Student: I have two sequences to start from. The target is a DUF4224 domain-containing protein from Comamonas, possibly one domain of it: MSTFLTPDEIKELTGIARGKAGKTREMLQAATLRTMKIPFFLNAVGRPIVTRHSIEGQAIQEDSTETWEPAFSHG
The starting binder is an antibody Fv, heavy and light variable domains: VH: EVQLVESGGGLVQPGGSLRLSCATSGFTFSNYTMSWVRQPPGKALEWLGFIEREADGGTTEYSASVKGRFSISRDNSQSILYLQMNTLRAEDSATYYCARNDIAISPIGYWGQGTSVTVSS VL: DIVMTQSPSSLAVSAGEKVTMSCKSSQSVYDSKYGINWLAWYQQKPGQSPKLLIYWASLRYSGVPDRFTGSGSGTDFTLTINGVQAEDLAVYYCKQFLDGETFGGGTKLELK

This is the structural model for those sequences.
Amino acid sequence: MSTFLTPDEIKELTGIARGKAGKTREMLQAATLRTMKIPFFLNAVGRPIVTRHSIEGQAIQEDSTETWEPAFSHG
Amino acid sequence: EVQLVESGGGLVQPGGSLRLSCATSGFTFSNYTMSWVRQPPGKALEWLGFIEREADGGTTEYSASVKGRFSISRDNSQSILYLQMNTLRAEDSATYYCARNDIAISPIGYWGQGTSVTVSS
Amino acid sequence: DIVMTQSPSSLAVSAGEKVTMSCKSSQSVYDSKYGINWLAWYQQKPGQSPKLLIYWASLRYSGVPDRFTGSGSGTDFTLTINGVQAEDLAVYYCKQFLDGETFGGGTKLELK
Repeated sequence: MSTFLTPDEIKELTGIARGKAGKTREMLQAATLRTMKIPFFLNAVGRPIVTRHSIEGQAIQEDSTETWEPAFSHG
Repeated sequence: EVQLVESGGGLVQPGGSLRLSCATSGFTFSNYTMSWVRQPPGKALEWLGFIEREADGGTTEYSASVKGRFSISRDNSQSILYLQMNTLRAEDSATYYCARNDIAISPIGYWGQGTSVTVSS
Repeated sequence: DIVMTQSPSSLAVSAGEKVTMSCKSSQSVYDSKYGINWLAWYQQKPGQSPKLLIYWASLRYSGVPDRFTGSGSGTDFTLTINGVQAEDLAVYYCKQFLDGETFGGGTKLELK
């Protein structure tokens, strides 16, 4: 079992399969994860990365105060 | 690095047609939603429309002011964005900008330098 | 279409002053599904293409100085420049991108 959720698992978790109305799939998935209080990272191409551990029992975020700002949207 | 270079502007008579091109380089064009924006001399910016990247559906949207007269298309193999302008009017005279939407936050994040279109008899 | 109204149309200020400019939308640009206001601010210096300053109403784009602050929600938005510098002389545009995209008419910032 992989450490990270697959793209299909991210789709299932967030309910977001594609972008719409000029908003990208990656951005909508990340915004949804933030609303759900699920910790994630953005990889170099803007995809949300969620660990399987954070879903399966330890999705408690009280020590995680990180801003989820996009690292690759500057130009 | 990232470059958006508009071309195809010029003088055209009312009722005429013109096709603008935007040659892009320095990024993977097919991963980006792309937009056109214009600015008449001394006036405000006006968004014209976008074309989504294929991963998000590949659809177009247009402002009411140009819908039905302008069409946006793209050639991912050549990394070129197009704006076809038909039934041109004097009020279409402007600088036309090619623009790249940001992947992670979605608004326009990068702009070309623009090409001038003048509609005059 | 969502109409964006900016005020004032122009401001004249001295360097170092705090300036505030308003952007109002004809309908809410808040998207409760994502918790985002679909509003951006752009700066356009004379003779240049616009640059993104603020996205989602309040977040600074990469490289934007801390003196620029976006605030507001729903229909009423504010751009504040705390300690205006000479290089800030520009026209500032708000833009909604909830439904289509619409720029406001701009606020021109001039030096006294």
Where do they meet?

Tutor: On the target, at a loop running from Ile16 to Thr24, the helical stretch after it from Arg25 to Thr35, and a small patch around Leu42 and Gly46. Binder residues carry H: or L:, numbered sequentially along each chain; residues without a prefix are the target's. In the starting model, H:Phe50, H:Glu52 and H:Asp56 meet the loop, H:Ile103 and H:Ser106 reach Lys23 and Thr24, and the light chain covers Lys23, Met27, Leu28 and Ala31. Every structure and verdict here is a model's opinion of the interface, not a laboratory measurement.

Student: Take L:Tyr34Phe first. The tyrosine lies against Leu28 and Ala31. Does losing its hydroxyl matter?

Tutor: Hardly: predicted affinity stays about level, and the starting design remains the incumbent. Phe34 keeps both contacts, adds Ile16, and its backbone hydrogen-bonds to Thr35. The likely reason is that the ring does the work here, since the tyrosine's hydroxyl has no modelled partner.

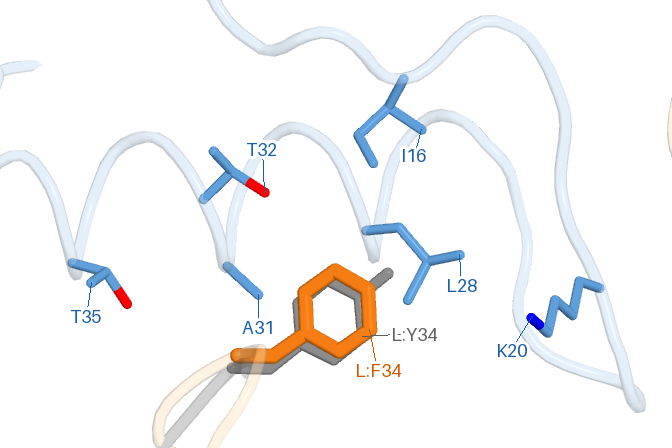
L:Tyr34Phe, old side chain gray and new one orange, beside the target's Ile16, Leu28, Ala31 and Thr35 in blue. These views use one predicted model apiece and draw its polar contacts as dashes; only those that persist from model to model count as bonds in the text.

Student: The next mutant combines H:Phe50Tyr, H:Asp56Gln and H:Ile105Gln. Phe50 rests on Ala21 and Gly22. The Asp56 side chain hydrogen-bonds to the backbone of Gly19 and Arg25 and lies against Gly19 and Thr24. Ile105 only grazes Met27.

Tutor: It scores below the incumbent, which stays. The model can't place this mutant reliably on the target, so there are no new contacts to read. One suspicion is that glutamine, longer and uncharged, fits poorly where Asp56 sat, but three mutations came together and none can be singled out.

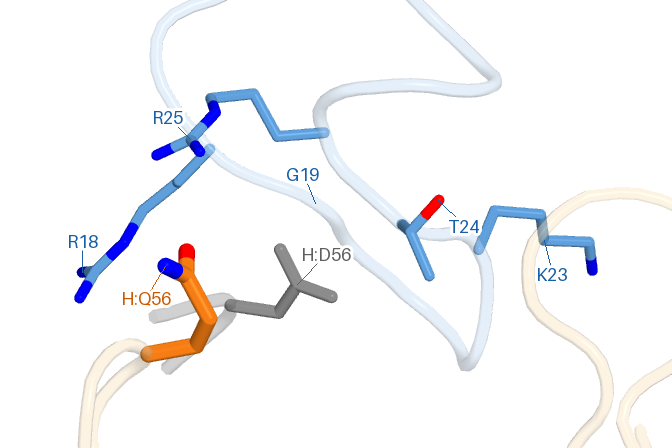
H:Asp56Gln, laid onto the earlier design's pose, near the target's Gly19, Thr24 and Arg25.

Student: Now L:Trp38Phe alone. The tryptophan sits against Lys23 and Met27.

Tutor: Predicted affinity rises, and this mutant becomes the incumbent. Phe38 touches the same two residues, while H:Ser106 now also meets Met27. Perhaps a smaller aromatic ring is enough here and leaves its neighbours more room.

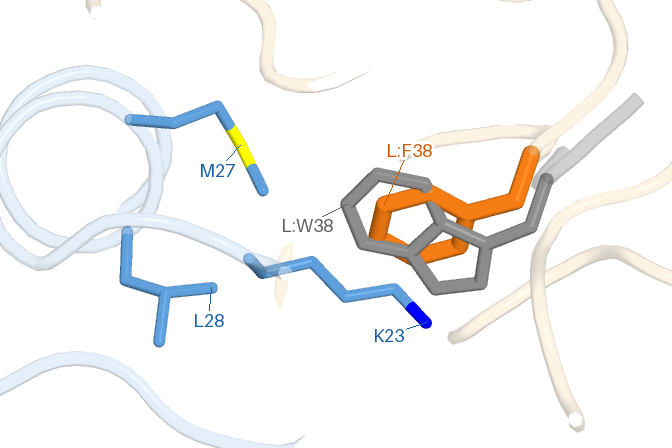
L:Trp38Phe against the target's Lys23 and Met27.

Student: What about H:Asp56Thr, H:Ile103Ser and L:Trp56Ser together? Asp56 still holds the loop's backbone at Gly19 and Arg25. Ile103 hydrogen-bonds through its backbone to Thr24 and lies against Glu26. L:Trp56 covers Met27 and Arg34.

Tutor: Predicted affinity falls a long way, so the incumbent stands. Again the mutant gets no dependable placement. All three side chains shrink and a negative charge goes, which probably costs contact, though the shares can't be divided.

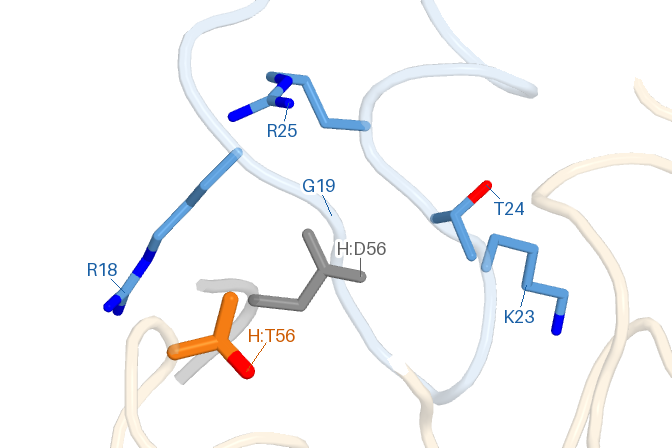
H:Asp56Thr, laid onto the earlier design's pose, near the target's Gly19, Thr24 and Arg25.

Student: Next come H:Arg53Ser, H:Ile105Thr and L:Asp99Glu. Arg53 lies against Thr24 and forms a salt bridge with Glu26, but it is also close to Arg25, another positive charge. Ile105 brushes Met27, and L:Asp99 has no lasting contact.

Tutor: This one scores above the incumbent and replaces it. Ser53 and L:Glu99 touch nothing steadily, and Thr105 still just brushes Met27. Elsewhere, H:Ala55 gains a backbone-to-backbone hydrogen bond with Gly19 and H:Ile103 reaches Gly46. Against that, H:Asp56 loses its bond to Gly19 and nears Glu26, a like charge, and H:Ser106 no longer lies against Lys23 or Met27. Relief from the repulsion between Arg53 and Arg25 may help, but the three mutations aren't separated.

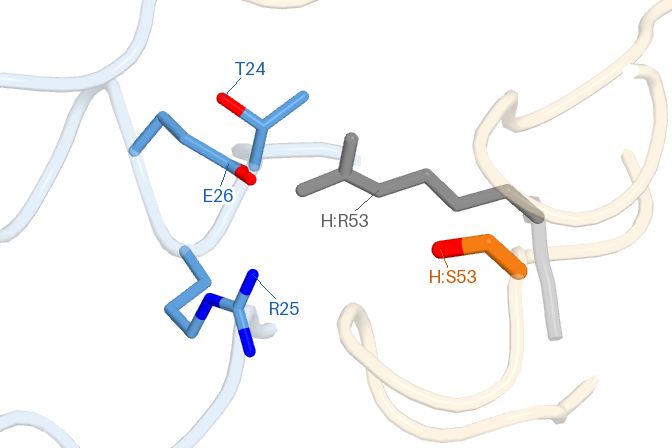
H:Arg53Ser beside the target's Thr24, Arg25 and Glu26.

Student: And L:Leu98Ile? The leucine's listed contact is a hydrogen bond from its backbone to Lys23.

Tutor: Predicted affinity is practically unchanged, and the incumbent stays. Ile98 makes the same backbone bond. That makes sense if the backbone matters more than the side chain, which is similar in size and greasiness anyway.

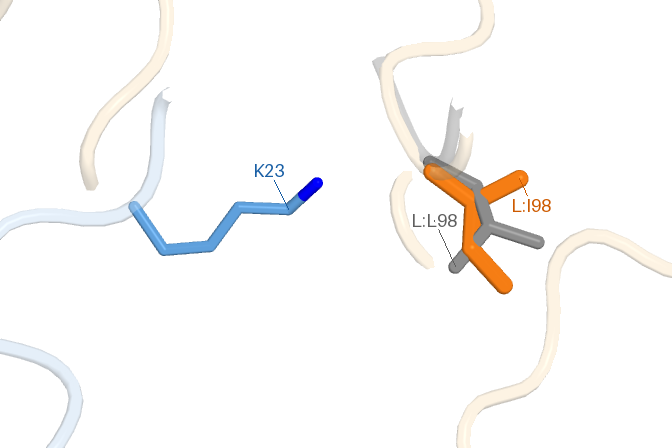
L:Leu98Ile beside the target's Lys23.

Student: Then H:Ala104Pro, H:Gly109Ala and L:Glu101Gln. Ala104 lightly touches Met27, Leu42 and Gly46; the other two make no steady contact.

Tutor: The mutant scores far below the incumbent, which is kept. Yet Pro104 makes the same light touches, and Ala109 and L:Gln101 remain without contacts. Nothing in the contacts explains so large a drop.

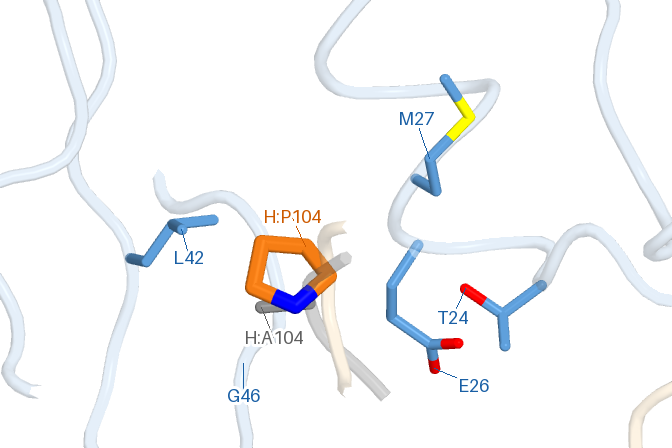
H:Ala104Pro near the target's Met27, Leu42 and Gly46.

Student: H:Ser106Pro is a single mutation. The serine's side chain hydrogen-bonds to the backbone of Thr24.

Tutor: Predicted affinity falls steeply, and the incumbent stays. The model finds no trustworthy position for the mutant. Proline's side chain has no hydroxyl, so it can't make serine's hydrogen bond; that loss is a likely cause.

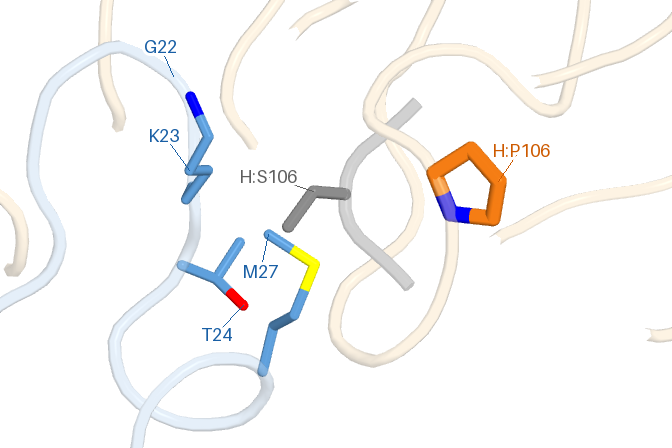
H:Ser106Pro near the target's Lys23 and Thr24.

Student: H:Ala104Pro and H:Gly109Ala return, now with H:Pro107Ala. Ala104 still has its light touches, and neither Pro107 nor Gly109 has a steady contact.

Tutor: This time predicted affinity rises, and the mutant becomes the incumbent. Pro104 now rests properly against Gly46, H:Glu54 forms a salt bridge with Arg18, and H:Ser106 lies against Lys23 again. The earlier mutant shared two of these mutations, so the difference must come from having H:Pro107Ala, from lacking L:Glu101Gln, or from both. The contacts don't say which.

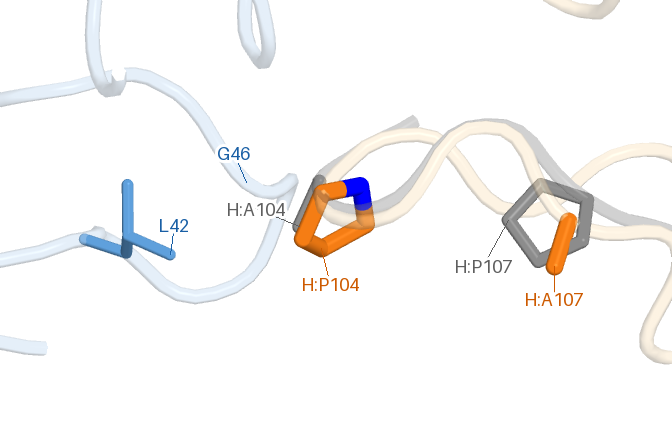
H:Ala104Pro and H:Pro107Ala near the target's Leu42 and Gly46.

Student: From there, H:Pro104Tyr, L:Tyr34Leu and L:Trp56Phe. Pro104 rests on Gly46, L:Tyr34 on Leu28 and Ala31, and L:Trp56 on Met27 and Arg34.

Tutor: It scores far below the incumbent, which holds its place. Tyr104 covers more target, reaching Met27, Ala30, Leu42 and Gly46, and L:Leu34 keeps its contacts. But L:Phe56 merely skims Met27, the bridge from H:Glu54 to Arg18 breaks, and H:Phe50 and H:Ile103 lose contact with Ala21 and Gly46. Possibly the bulky Tyr104 shifts its neighbours, though this mutant can't isolate it.

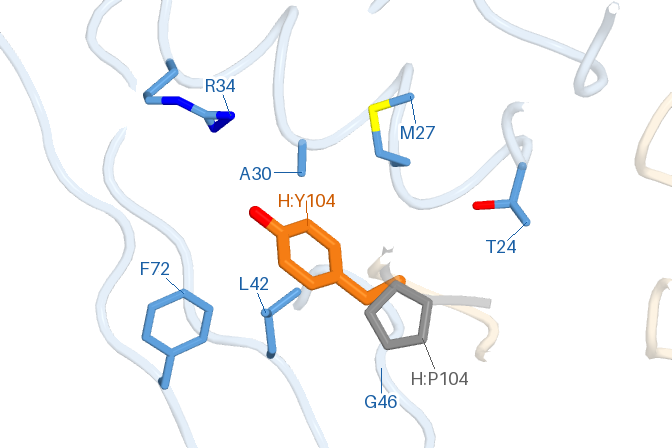
H:Pro104Tyr near the target's Met27, Ala30, Leu42 and Gly46.

Student: Try L:Leu98Phe, a much larger change than isoleucine. The backbone bond to Lys23 is still what leucine offers.

Tutor: Predicted affinity barely moves, so the incumbent remains. Phe98 keeps that bond. As with isoleucine, the side chain seems to matter little as long as the backbone contact survives.

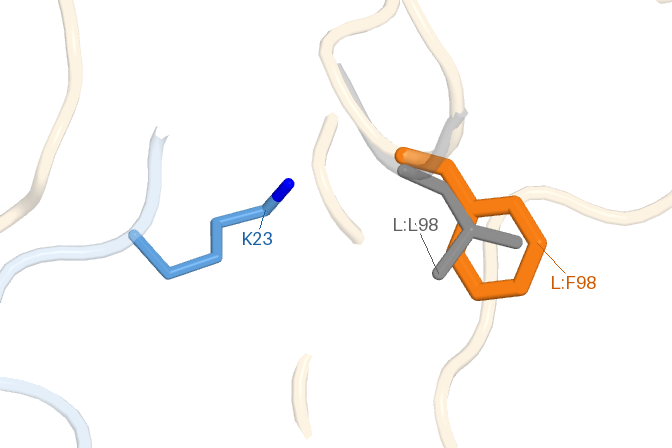
L:Leu98Phe beside the target's Lys23.

Student: Now H:Thr105Asn, H:Ser106Ala and L:Tyr34Val. Thr105 skims Met27. Ser106 lies against Lys23 and hydrogen-bonds to both the backbone and the side chain of Thr24. L:Tyr34 covers Leu28 and Ala31.

Tutor: Predicted affinity drops sharply, leaving the incumbent in place. The model offers no reliable arrangement. Alanine lacks serine's hydroxyl and valine lacks tyrosine's ring, so both probably give something up, but the blame can't be split.

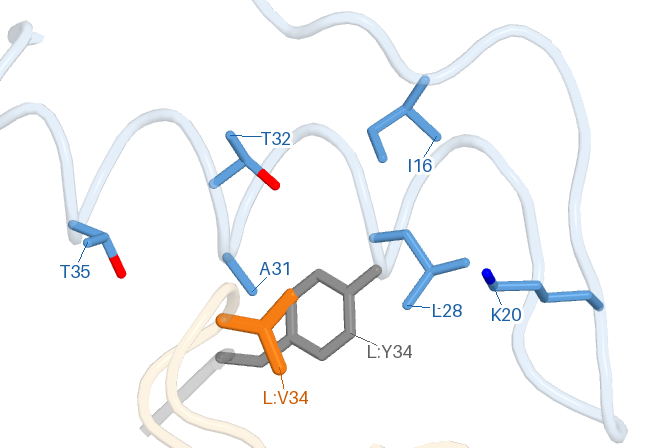
L:Tyr34Val near the target's Leu28 and Ala31.

Student: What if H:Thr105Ile, L:Phe38Trp and L:Glu99Asp restore three starting residues? Thr105 just skims Met27, L:Phe38 meets Lys23 and Met27, and L:Glu99 touches nothing steadily.

Tutor: The mutant lands far below the incumbent, which stays. Ile105 now sits against His74, and L:Trp38 meets the same pair as before. H:Pro104 shifts onto Glu26 and Met27 and takes over the backbone bond to Thr24 from H:Ile103, while L:Leu98 loses its bond to Lys23. The larger tryptophan may crowd this region, but the three reversals aren't separated.

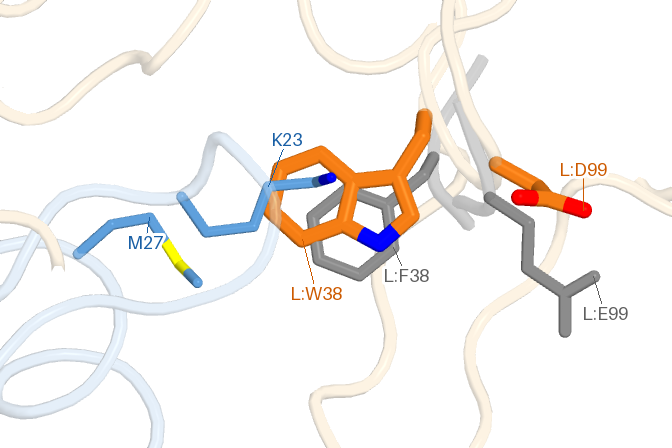
L:Phe38Trp and L:Glu99Asp near the target's Lys23 and Met27.

Student: H:Pro104Tyr by itself, then. The proline rests on Gly46.

Tutor: It scores below the incumbent, so the proline stays. Tyr104 reaches Ala30, Leu42 and Gly46 and hydrogen-bonds to Arg34. In exchange, H:Glu54 loses its salt bridge with Arg18, and H:Asp56 its backbone bond with Lys20. The gain at the patch probably doesn't repay the losses at the loop.

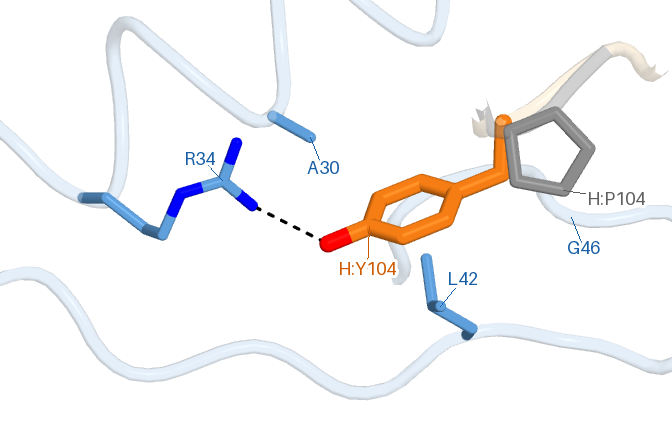
H:Pro104Tyr near the target's Ala30, Arg34, Leu42 and Gly46.

Student: H:Ser106Phe? The serine lies against Lys23 and hydrogen-bonds to Thr24's backbone and side chain.

Tutor: Predicted affinity plunges, and the incumbent is unchanged. No credible placement emerges. Phenylalanine is bulky and can't replace the hydroxyl's hydrogen bonds, the likeliest problem.

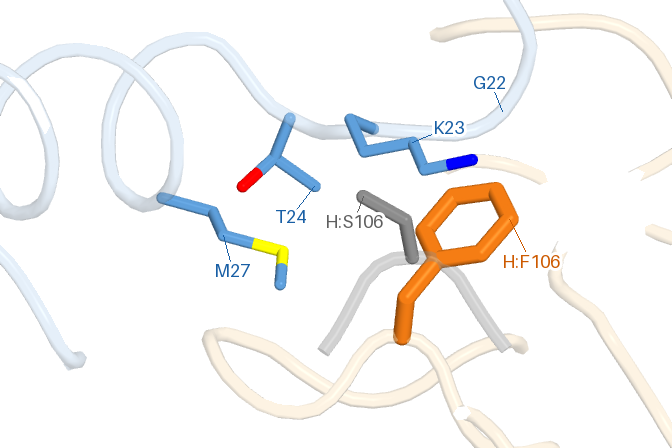
H:Ser106Phe near the target's Lys23 and Thr24.

Student: Next, H:Ala55Leu, H:Gly57Ser and H:Pro104Phe. Ala55 bonds backbone to backbone with Gly19, Gly57's backbone bonds to Arg18, and Pro104 rests on Gly46.

Tutor: This scores far below the incumbent, which stands. Phe104 spreads over Ala30, Leu42 and Phe72, Leu55 just brushes Arg18 and Arg25, and Ser57 lies against Arg18. H:Asp56 regains its bond to Gly19's backbone, but its backbone bond with Lys20, the H:Glu54 bridge to Arg18 and H:Ser106's contact with Lys23 all go. Added bulk may disturb the fit to the loop, though which mutation does so is open.

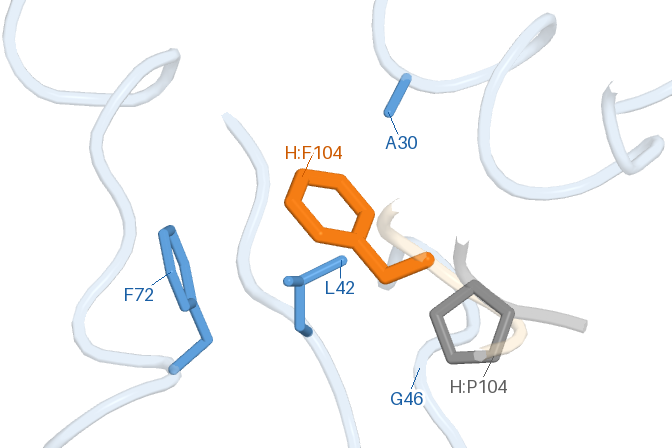
H:Pro104Phe near the target's Ala30, Leu42 and Phe72.

Student: And L:Lys33Leu, L:Tyr34Phe and L:Trp56Tyr? Lys33 is near Lys20, a like charge; Tyr34 covers Leu28 and Ala31; Trp56 covers Met27 and Arg34.

Tutor: Predicted affinity falls heavily, and the incumbent survives. Leu33 only brushes Thr35, Phe34 keeps its contacts, and Tyr56 barely reaches Met27. H:Ile103 also leaves Gly46, and L:Ile36 leaves Met27. The smaller ring at L:56 may cover less, but the mutations remain entangled.

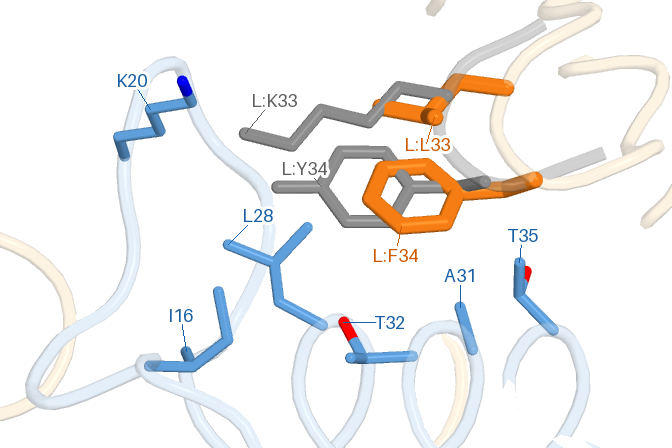
L:Tyr34Phe and L:Lys33Leu near the target's Leu28, Ala31 and Thr35.

Student: So which design comes out on top?

Tutor: The incumbent set by H:Ala104Pro, H:Pro107Ala and H:Gly109Ala, which also carries L:Trp38Phe, H:Arg53Ser, H:Ile105Thr and L:Asp99Glu. Its predicted affinity is far above the start's: VH: EVQLVESGGGLVQPGGSLRLSCATSGFTFSNYTMSWVRQPPGKALEWLGFIESEADGGTTEYSASVKGRFSISRDNSQSILYLQMNTLRAEDSATYYCARNDIPTSAIAYWGQGTSVTVSS VL: DIVMTQSPSSLAVSAGEKVTMSCKSSQSVYDSKYGINFLAWYQQKPGQSPKLLIYWASLRYSGVPDRFTGSGSGTDFTLTINGVQAEDLAVYYCKQFLEGETFGGGTKLELK

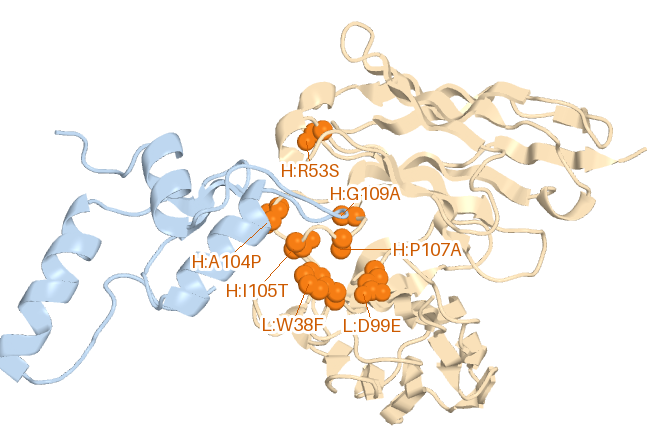
The whole final complex, target pale blue and binder pale orange, with side chains that differ from the start as orange spheres.

Student: What does this target want from a binder?

Tutor: The predictions most clearly favor a serine at H:106, small and able to hydrogen-bond at Thr24; proline and phenylalanine each fail there alone. At L:38 they favor phenylalanine over tryptophan against Lys23 and Met27. At H:104, proline beats tyrosine in the final setting, though proline's own benefit depends on its companions. L:34 accepts tyrosine or phenylalanine over Leu28 and Ala31, and L:98 tolerates varied greasy side chains while its backbone holds Lys23.

Other advice is more tentative, because the mutations came in groups. Keep acidic H:Glu52, H:Glu54 and H:Asp56 around the loop, H:Phe50 on Ala21 and Gly22, H:Ile103 by Thr24, and the broad L:Trp56 over Met27 and Arg34. Small residues at H:55 and H:57 look sensible, as their backbones meet the loop. Be wary of a positive charge at H:53 near Arg25, and of bulk at H:104 that gains surface but loosens the grip on the loop.